Biochemist: A phenylalanine sits on a helix at this site, with a tyrosine and several arginines in the surrounding surface. It belongs to our target, an ArnR1-like winged helix-turn-helix domain protein from Thermococcaceae.

The target sequence, possibly just one domain, is: MRRSKVEIIADILRSTNGTGATKTQIVYRANLNFKLATGYIRYLLKKGYLVEVVENNRRVYKATDKGQAFLREFFTIARELDDILSIENAV

The starting minibinder, 68 residues long, is: NNKFAKIIQELEDRLWEVFAKGVEIPTEVEELMFQLLRALENGYSEKYIEYLIKEFEEKLKILEKKIQ

Co-folded model of the target and the binder:
């Protein structure tokens, strides 16, 4: 099932939880490809959802406070929708 | 300090360089890299990780020839 852009953004941000993630780790963890990941990461950096930091001579990405707030709102909405949609699947 | 960490980082850097030069990365090559990372994260045997490194590097060398 194909994810919406909002779901992809949430998956990317979540993939950086904890110690952050390199670009390759984002591709793998968020189930993307190199082309899609490049576009989304560029967008998220520009909008202030991600930051790039250098740790141990590696470039890693971390969610900003703005990115973390997005994740909280995303999961709140997703939970509300899941409750609604579960009525359709209650058998 | 995994014994494979340095070589895998080098392979990742080489793959991203190939992509940056405009070479299309085949799905099978992406999947090999994902298998390698998954094997490291889940503590697979060293023999299996060495096998994946060898398979991936062979594919990577083919792609690198397209840069030239």
């Amino acid at each position: 099932m194909r994810r919406s852009k909002v779901e992809i953004i949430a998956d990317i941000l979540r993939s950086t939880n904890g110690t952050g993630a390199t670009k390759t780790q984002i591709v793998y963890r968020a189930n993307l490809n190199f082309k899609l990941a490049t576009g989304y990461i560029r967008y998220l950096l520009k909008k202030g959802y991600l930051v790039e930091v250098v740790e141990n001579n590696r470039r890693v990405y971390k969610a900003t406070d703005k990115g973390q707030a997005f994740l909280r709102e995303f999961f709140t909405i997703a939970r509300e929708l899941d409750d609604i949609l579960s009525i359709e699947n209650a058998v | 300090n995994n014994k494979f960490a340095k070589i895998i980082q080098e392979l990742e850097d080489r793959l991203w360089e190939v992509f940056a030069k405009g070479v299309e990365i085949p799905t099978e090559v992406e999947e090999l890299m994902f298998q390698l990372l998954r094997a490291l994260e889940n503590g697979y045997s060293e023999k299996y990780i060495e096998y994946l490194i060898k398979e991936f590097e062979e594919k990577l060398k083919i792609l690198e020839k397209k840069i030239q």

What kind of evidence do we have?

Structural biologist: Every structure and outcome here is computed, with no laboratory measurement behind it. The starting design has no reliable predicted placement on the target. It is our first baseline, the best design so far, against which the next variant is judged.

Biochemist: What do the mutations E30Q and L37I do, both on the binder's second helix?

Structural biologist: They bring a large predicted gain and become the baseline. The binder now has a defined placement, with I37 against target T24 and Y28, and Q30 grazing target L32, N33 and F34. Removing a charge beside that largely nonpolar patch may help, but the mutations came together, so neither gets the credit alone.

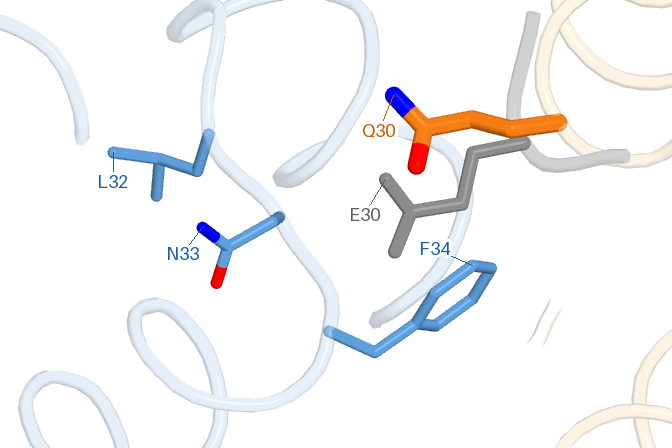
E30Q beside target L32, N33 and F34, with the old side chain gray, the new one orange and target residues blue. These views use one predicted model apiece and draw its polar contacts as dashes; the description keeps to bonds found in a majority of the models.

Biochemist: Next are F19I on the first helix and I37T on the second.

Structural biologist: The pair is computed to be favorable and is carried forward. Binder F19 lay against target F34 and K35, while the smaller I19 touches only F34. T37 keeps Y28 and trades T24 for Q25, a polar neighbor that may suit its hydroxyl. Elsewhere, binder A5 and K6 reach target R58 and N57, and Q9 hydrogen-bonds to the backbone of target R59, although binder E12 and I25 give up some packing. I infer that the binder settles a little differently, engaging the target's loop and strand.

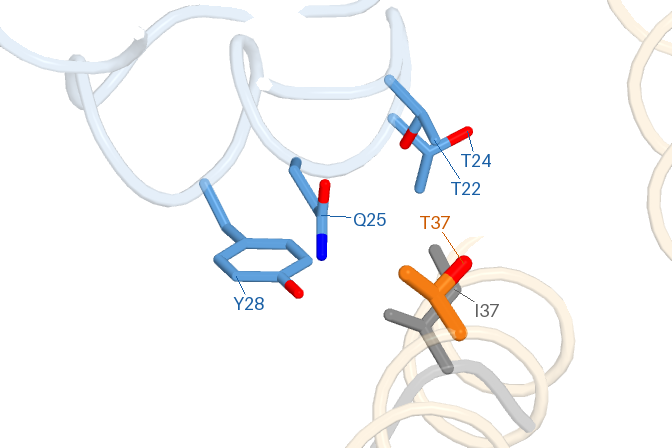
I37T near target T22, T24, Q25 and Y28, with the old binder laid onto the new pose.

Biochemist: How about D13Y with I19L, both on the first helix?

Structural biologist: The modelled interaction gets much weaker, and the binder can no longer be placed reliably. D13 formed a salt bridge with target R59, which a neutral tyrosine cannot replace. Leucine also changes the shape of the side chain that met target F34. Either could be responsible.

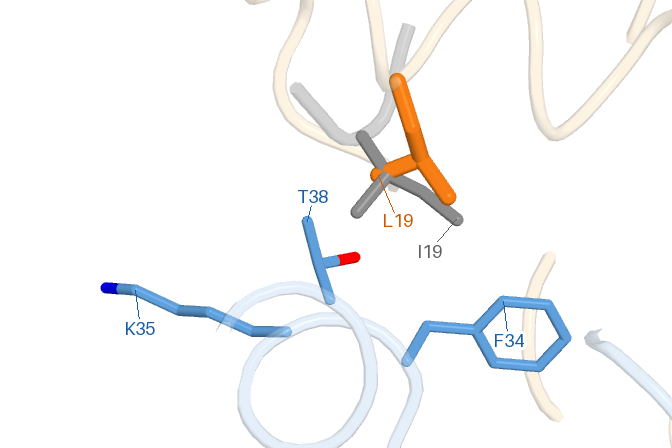
I19L with target F34, K35 and T38.

Biochemist: And Q9A on the first helix, with the binder's own F34W on the second?

Structural biologist: That is a large predicted loss. Q9 hydrogen-bonded to target R58 and the backbone of R59, whereas alanine merely touches R58. Binder F34 nestled among target T24, V27, Y28 and F34, but tryptophan meets Q25 and Y28, suggesting that the bigger ring doesn't fit the same spot. Binder E12 and Q30 gain hydrogen bonds, while A5, W16 and R38 lose contacts.

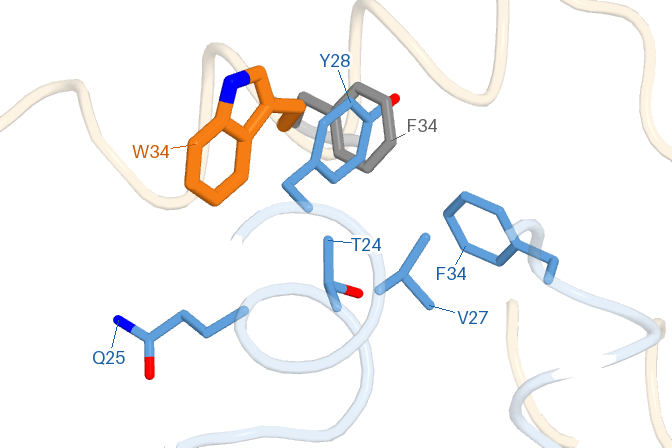
Binder F34W among target T24, Q25, V27, Y28 and F34.

Biochemist: What happens with K6I and L15M on the first helix?

Structural biologist: They are predicted to destabilize the complex substantially. Position 6 still touches target N57, and position 15 still touches target F34. Binder W16 slips away from target A37, but the contacts don't explain a loss this large.

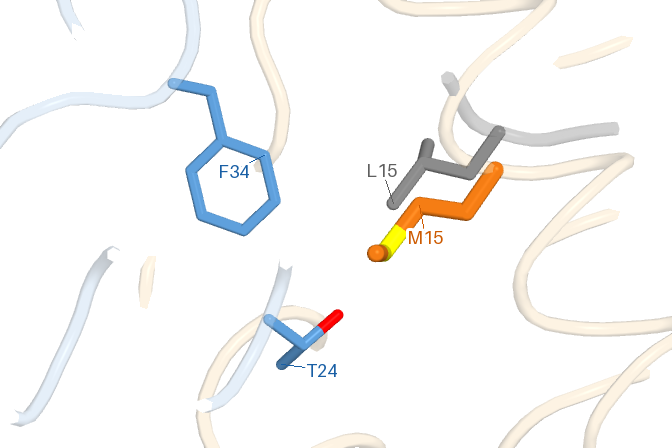
L15M near target T24 and F34.

Biochemist: Then E12T on the first helix and R38V on the second?

Structural biologist: These are computed to be strongly unfavorable, leaving no dependable placement. E12 hydrogen-bonded to target T24, including its backbone, and formed a salt bridge with R58. Binder R38 lay against target Y28. Both replacements are short and uncharged, so they probably fall short of those partners.

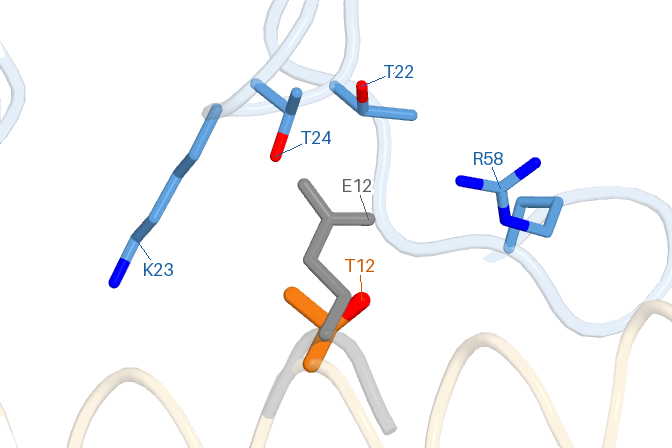
E12T near target T22, K23, T24 and R58, with the variant laid onto the earlier design's pose.

Biochemist: What if I19F and Q30E restore the starting residues at those positions?

Structural biologist: The predicted loss is large, and the placement becomes uncertain again. Both I19 and Q30 touched target F34. An earlier baseline accommodated phenylalanine at 19, so I suspect the charged glutamate beside the target's ring, though this variant doesn't isolate it.

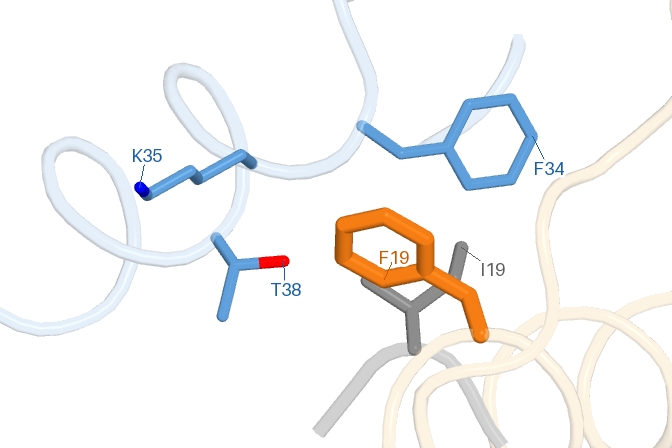
I19F with target F34, K35 and T38.

Biochemist: And binder F34K alone?

Structural biologist: The modelled interaction gets weaker. Lysine still reaches target Y28 and F34 but loses T24 and V27. Binder T37 picks up T24, while W16 loses its hydrogen bond to that residue. A flexible, charged chain seems a poor substitute for a flat ring in this mostly nonpolar spot.

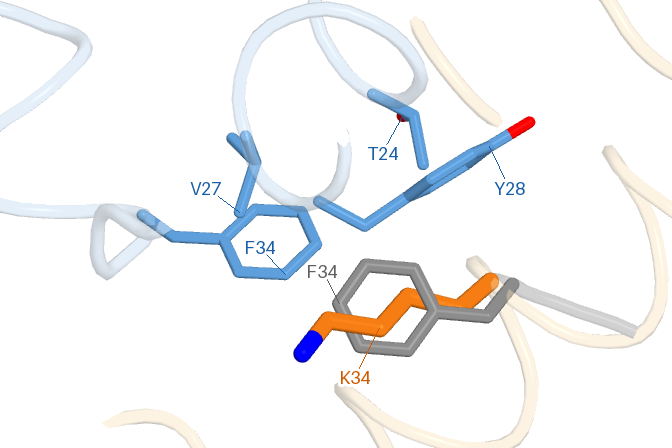
Binder F34K among target T24, V27, Y28 and F34.

Biochemist: What about W16R on the first helix with E41K on the second?

Structural biologist: Together they are predicted to destabilize the complex greatly, and no reliable placement remains. W16 spread across target K23, V27, F34, A37 and T38 and hydrogen-bonded to T24. E41 hydrogen-bonded to target Q25 and Y28 and paired with R29. Arginine lacks the broad ring, and lysine would put a positive charge beside R29, so both are plausible causes.

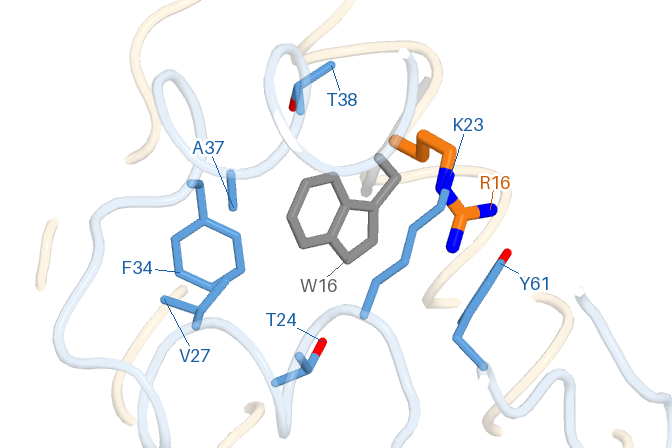
W16R near target K23, T24, V27, F34, A37 and T38, with the variant laid onto the earlier design's pose.

Biochemist: How do N2E, in the binder's opening loop, and E12I fare?

Structural biologist: They give a large predicted loss, with the binder's position unresolved. N2 only brushed target N56, whereas E12 had polar bonds to T24 and R58 that isoleucine's side chain cannot make. Position 12 is the likelier cause, though both changed.

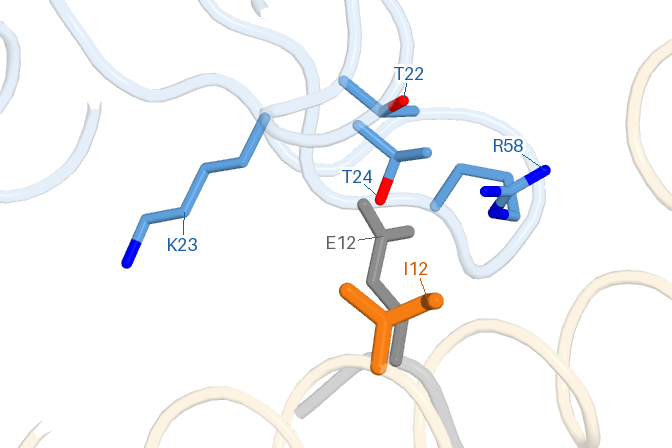
E12I near target T22, K23, T24 and R58, with the variant laid onto the earlier design's pose.

Biochemist: And L15A by itself, on the first helix?

Structural biologist: It is predicted to stabilize the complex and becomes the baseline. Leucine touched target F34, while alanine has no persistent target contact. Binder A5 also loses target R58, and W16 loses target A37 and T38, so the contacts don't account for the gain. Alanine favors helices and may relieve crowding, but that is conjecture.

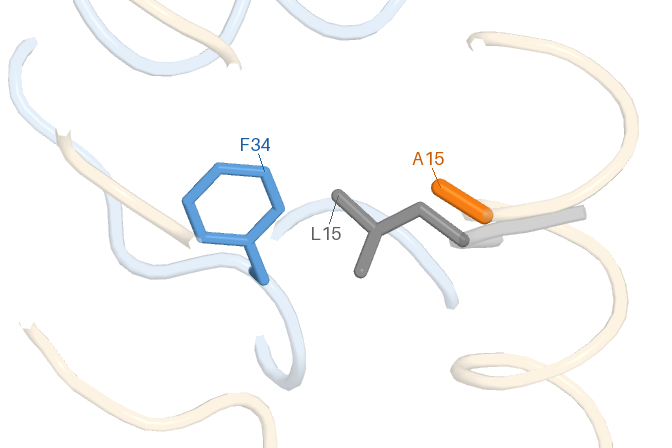
L15A beside target F34.

Biochemist: What does Y44E do, in the loop after the second helix?

Structural biologist: The modelled interaction gets stronger, so this mutation is kept too. Neither side chain makes lasting contact with the target. Elsewhere, binder A5 regains target R58, Q9 hydrogen-bonds to it, and binder R38 rests against target Y28. The effect looks indirect, perhaps because extra negative charge suits a site rich in arginine and lysine.

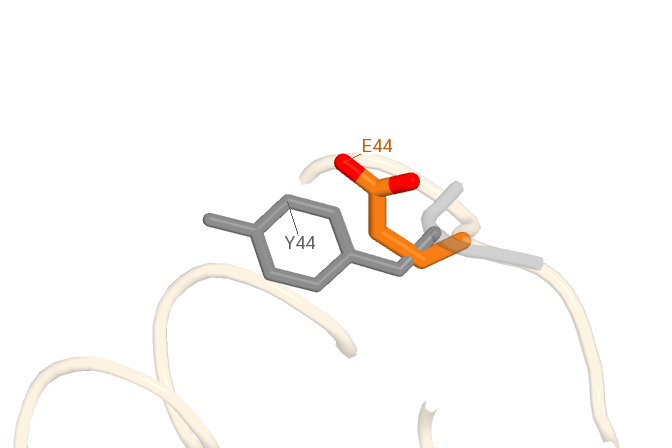
Y44E, with no target residue close enough to be drawn.

Biochemist: What about E12F alone?

Structural biologist: It is computed to be highly unfavorable, and the binder loses its defined placement. In this baseline E12 hydrogen-bonds to target T24. Phenylalanine removes that bond and the charge while adding bulk, and this time position 12 is solely responsible.

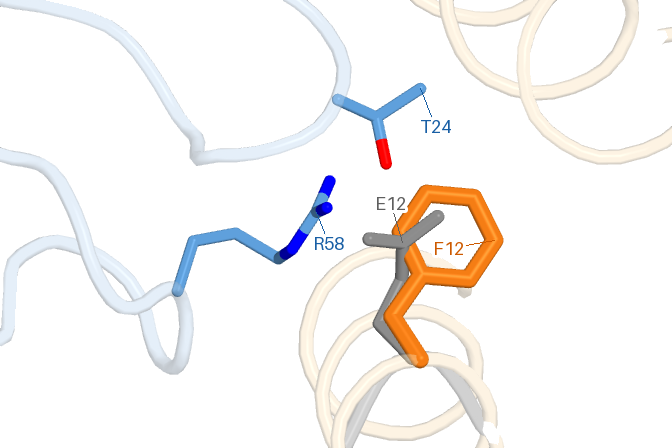
E12F near target T24 and R58, with the variant laid onto the earlier design's pose.

Biochemist: And Q9N, which shortens the side chain by one carbon?

Structural biologist: That is a predicted loss. Glutamine lay along target N57, R58 and R59, hydrogen-bonding to R58 and the backbone of R59. Asparagine touches R58 but bonds to the backbone of N57 instead, and binder K6 loses its contact with N57. The amide apparently needs glutamine's reach.

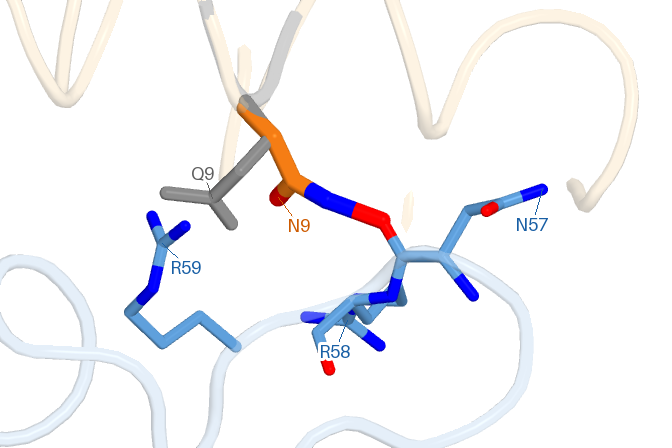
Q9N alongside target N57, R58 and R59.

Biochemist: How does E12S fare?

Structural biologist: The modelled interaction gets far weaker, with no trustworthy placement. Serine can form hydrogen bonds, but is probably too short to replace glutamate's bond to target T24. Threonine, isoleucine, phenylalanine and serine all lack glutamate's charge at the end of a flexible chain, which suggests that reach, charge or both matter here.

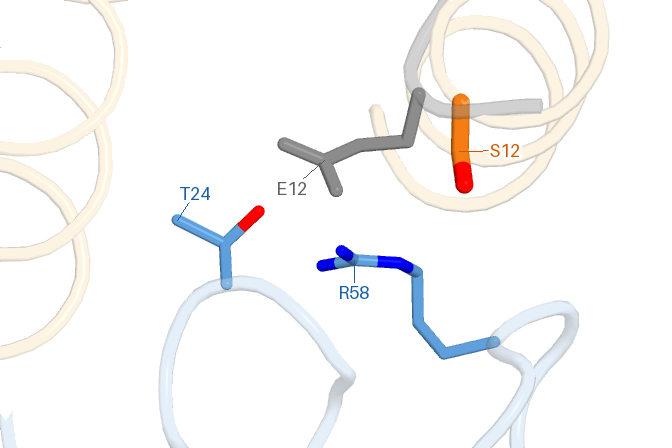
E12S near target T24 and R58, with the variant laid onto the earlier design's pose.

Biochemist: And binder F34I with L40A, both on the second helix?

Structural biologist: The pair is computed to be unfavorable. Isoleucine keeps target Y28 and F34 but loses T24 and V27, as lysine did, and A40 gives up leucine's faint contact with target R58. Binder E12 gains backbone hydrogen bonds to target K23 and T24, and T37 reaches T24. However, A5 and Q9 lose interactions with R58, and E41 loses its bond to target Q25. Being nonpolar may not be enough at position 34, though L40A could contribute.

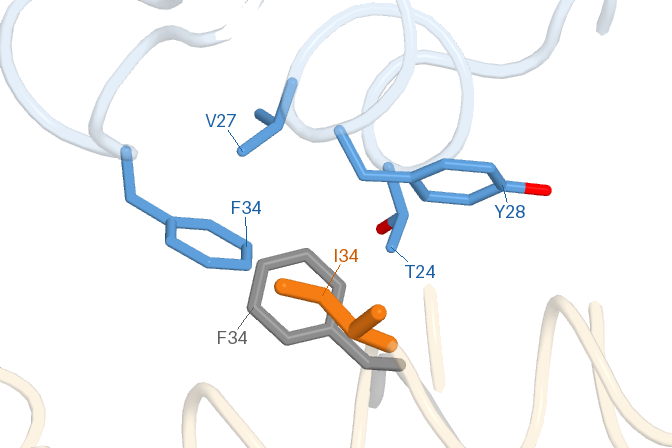
Binder F34I among target T24, V27, Y28 and F34.

Biochemist: Which design comes out best overall?

Structural biologist: The baseline carrying L15A, F19I, E30Q, L37T and Y44E. It is a large predicted gain over the start, with a confidently modelled interface.

Its sequence is: NNKFAKIIQELEDRAWEVIAKGVEIPTEVQELMFQLTRALENGESEKYIEYLIKEFEEKLKILEKKIQ

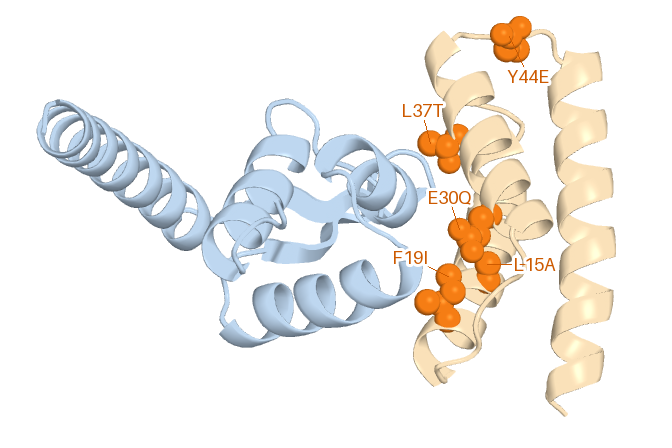
The whole final complex, with the target pale blue, the binder pale orange and side chains that differ from the start as orange spheres.

Biochemist: So what does this target want from a binder?

Structural biologist: The predictions favor a nonpolar center with polar partners on either side. In the center, binder W16 and F34 cover target V27 and F34, and binder I19, I25, Q30 and M33 also surround that target ring. On one side, glutamine at 9 reaches target R58 and R59, glutamate at 12 bonds to T24, and aspartate at 13 pairs with R59. On the other, binder T37 and R38 meet target Y28, while glutamate at 41 engages Q25, Y28 and R29. Alanine at 15 and glutamate at 44 are favored without steady target contact.

The clearest things to avoid are replacing E12, shortening Q9 and putting lysine at binder position 34. Variants with paired mutations also argue, less directly, against other shapes at 34, a negative charge at 30, losing the acid at 13, and positive charges at 16 and 41.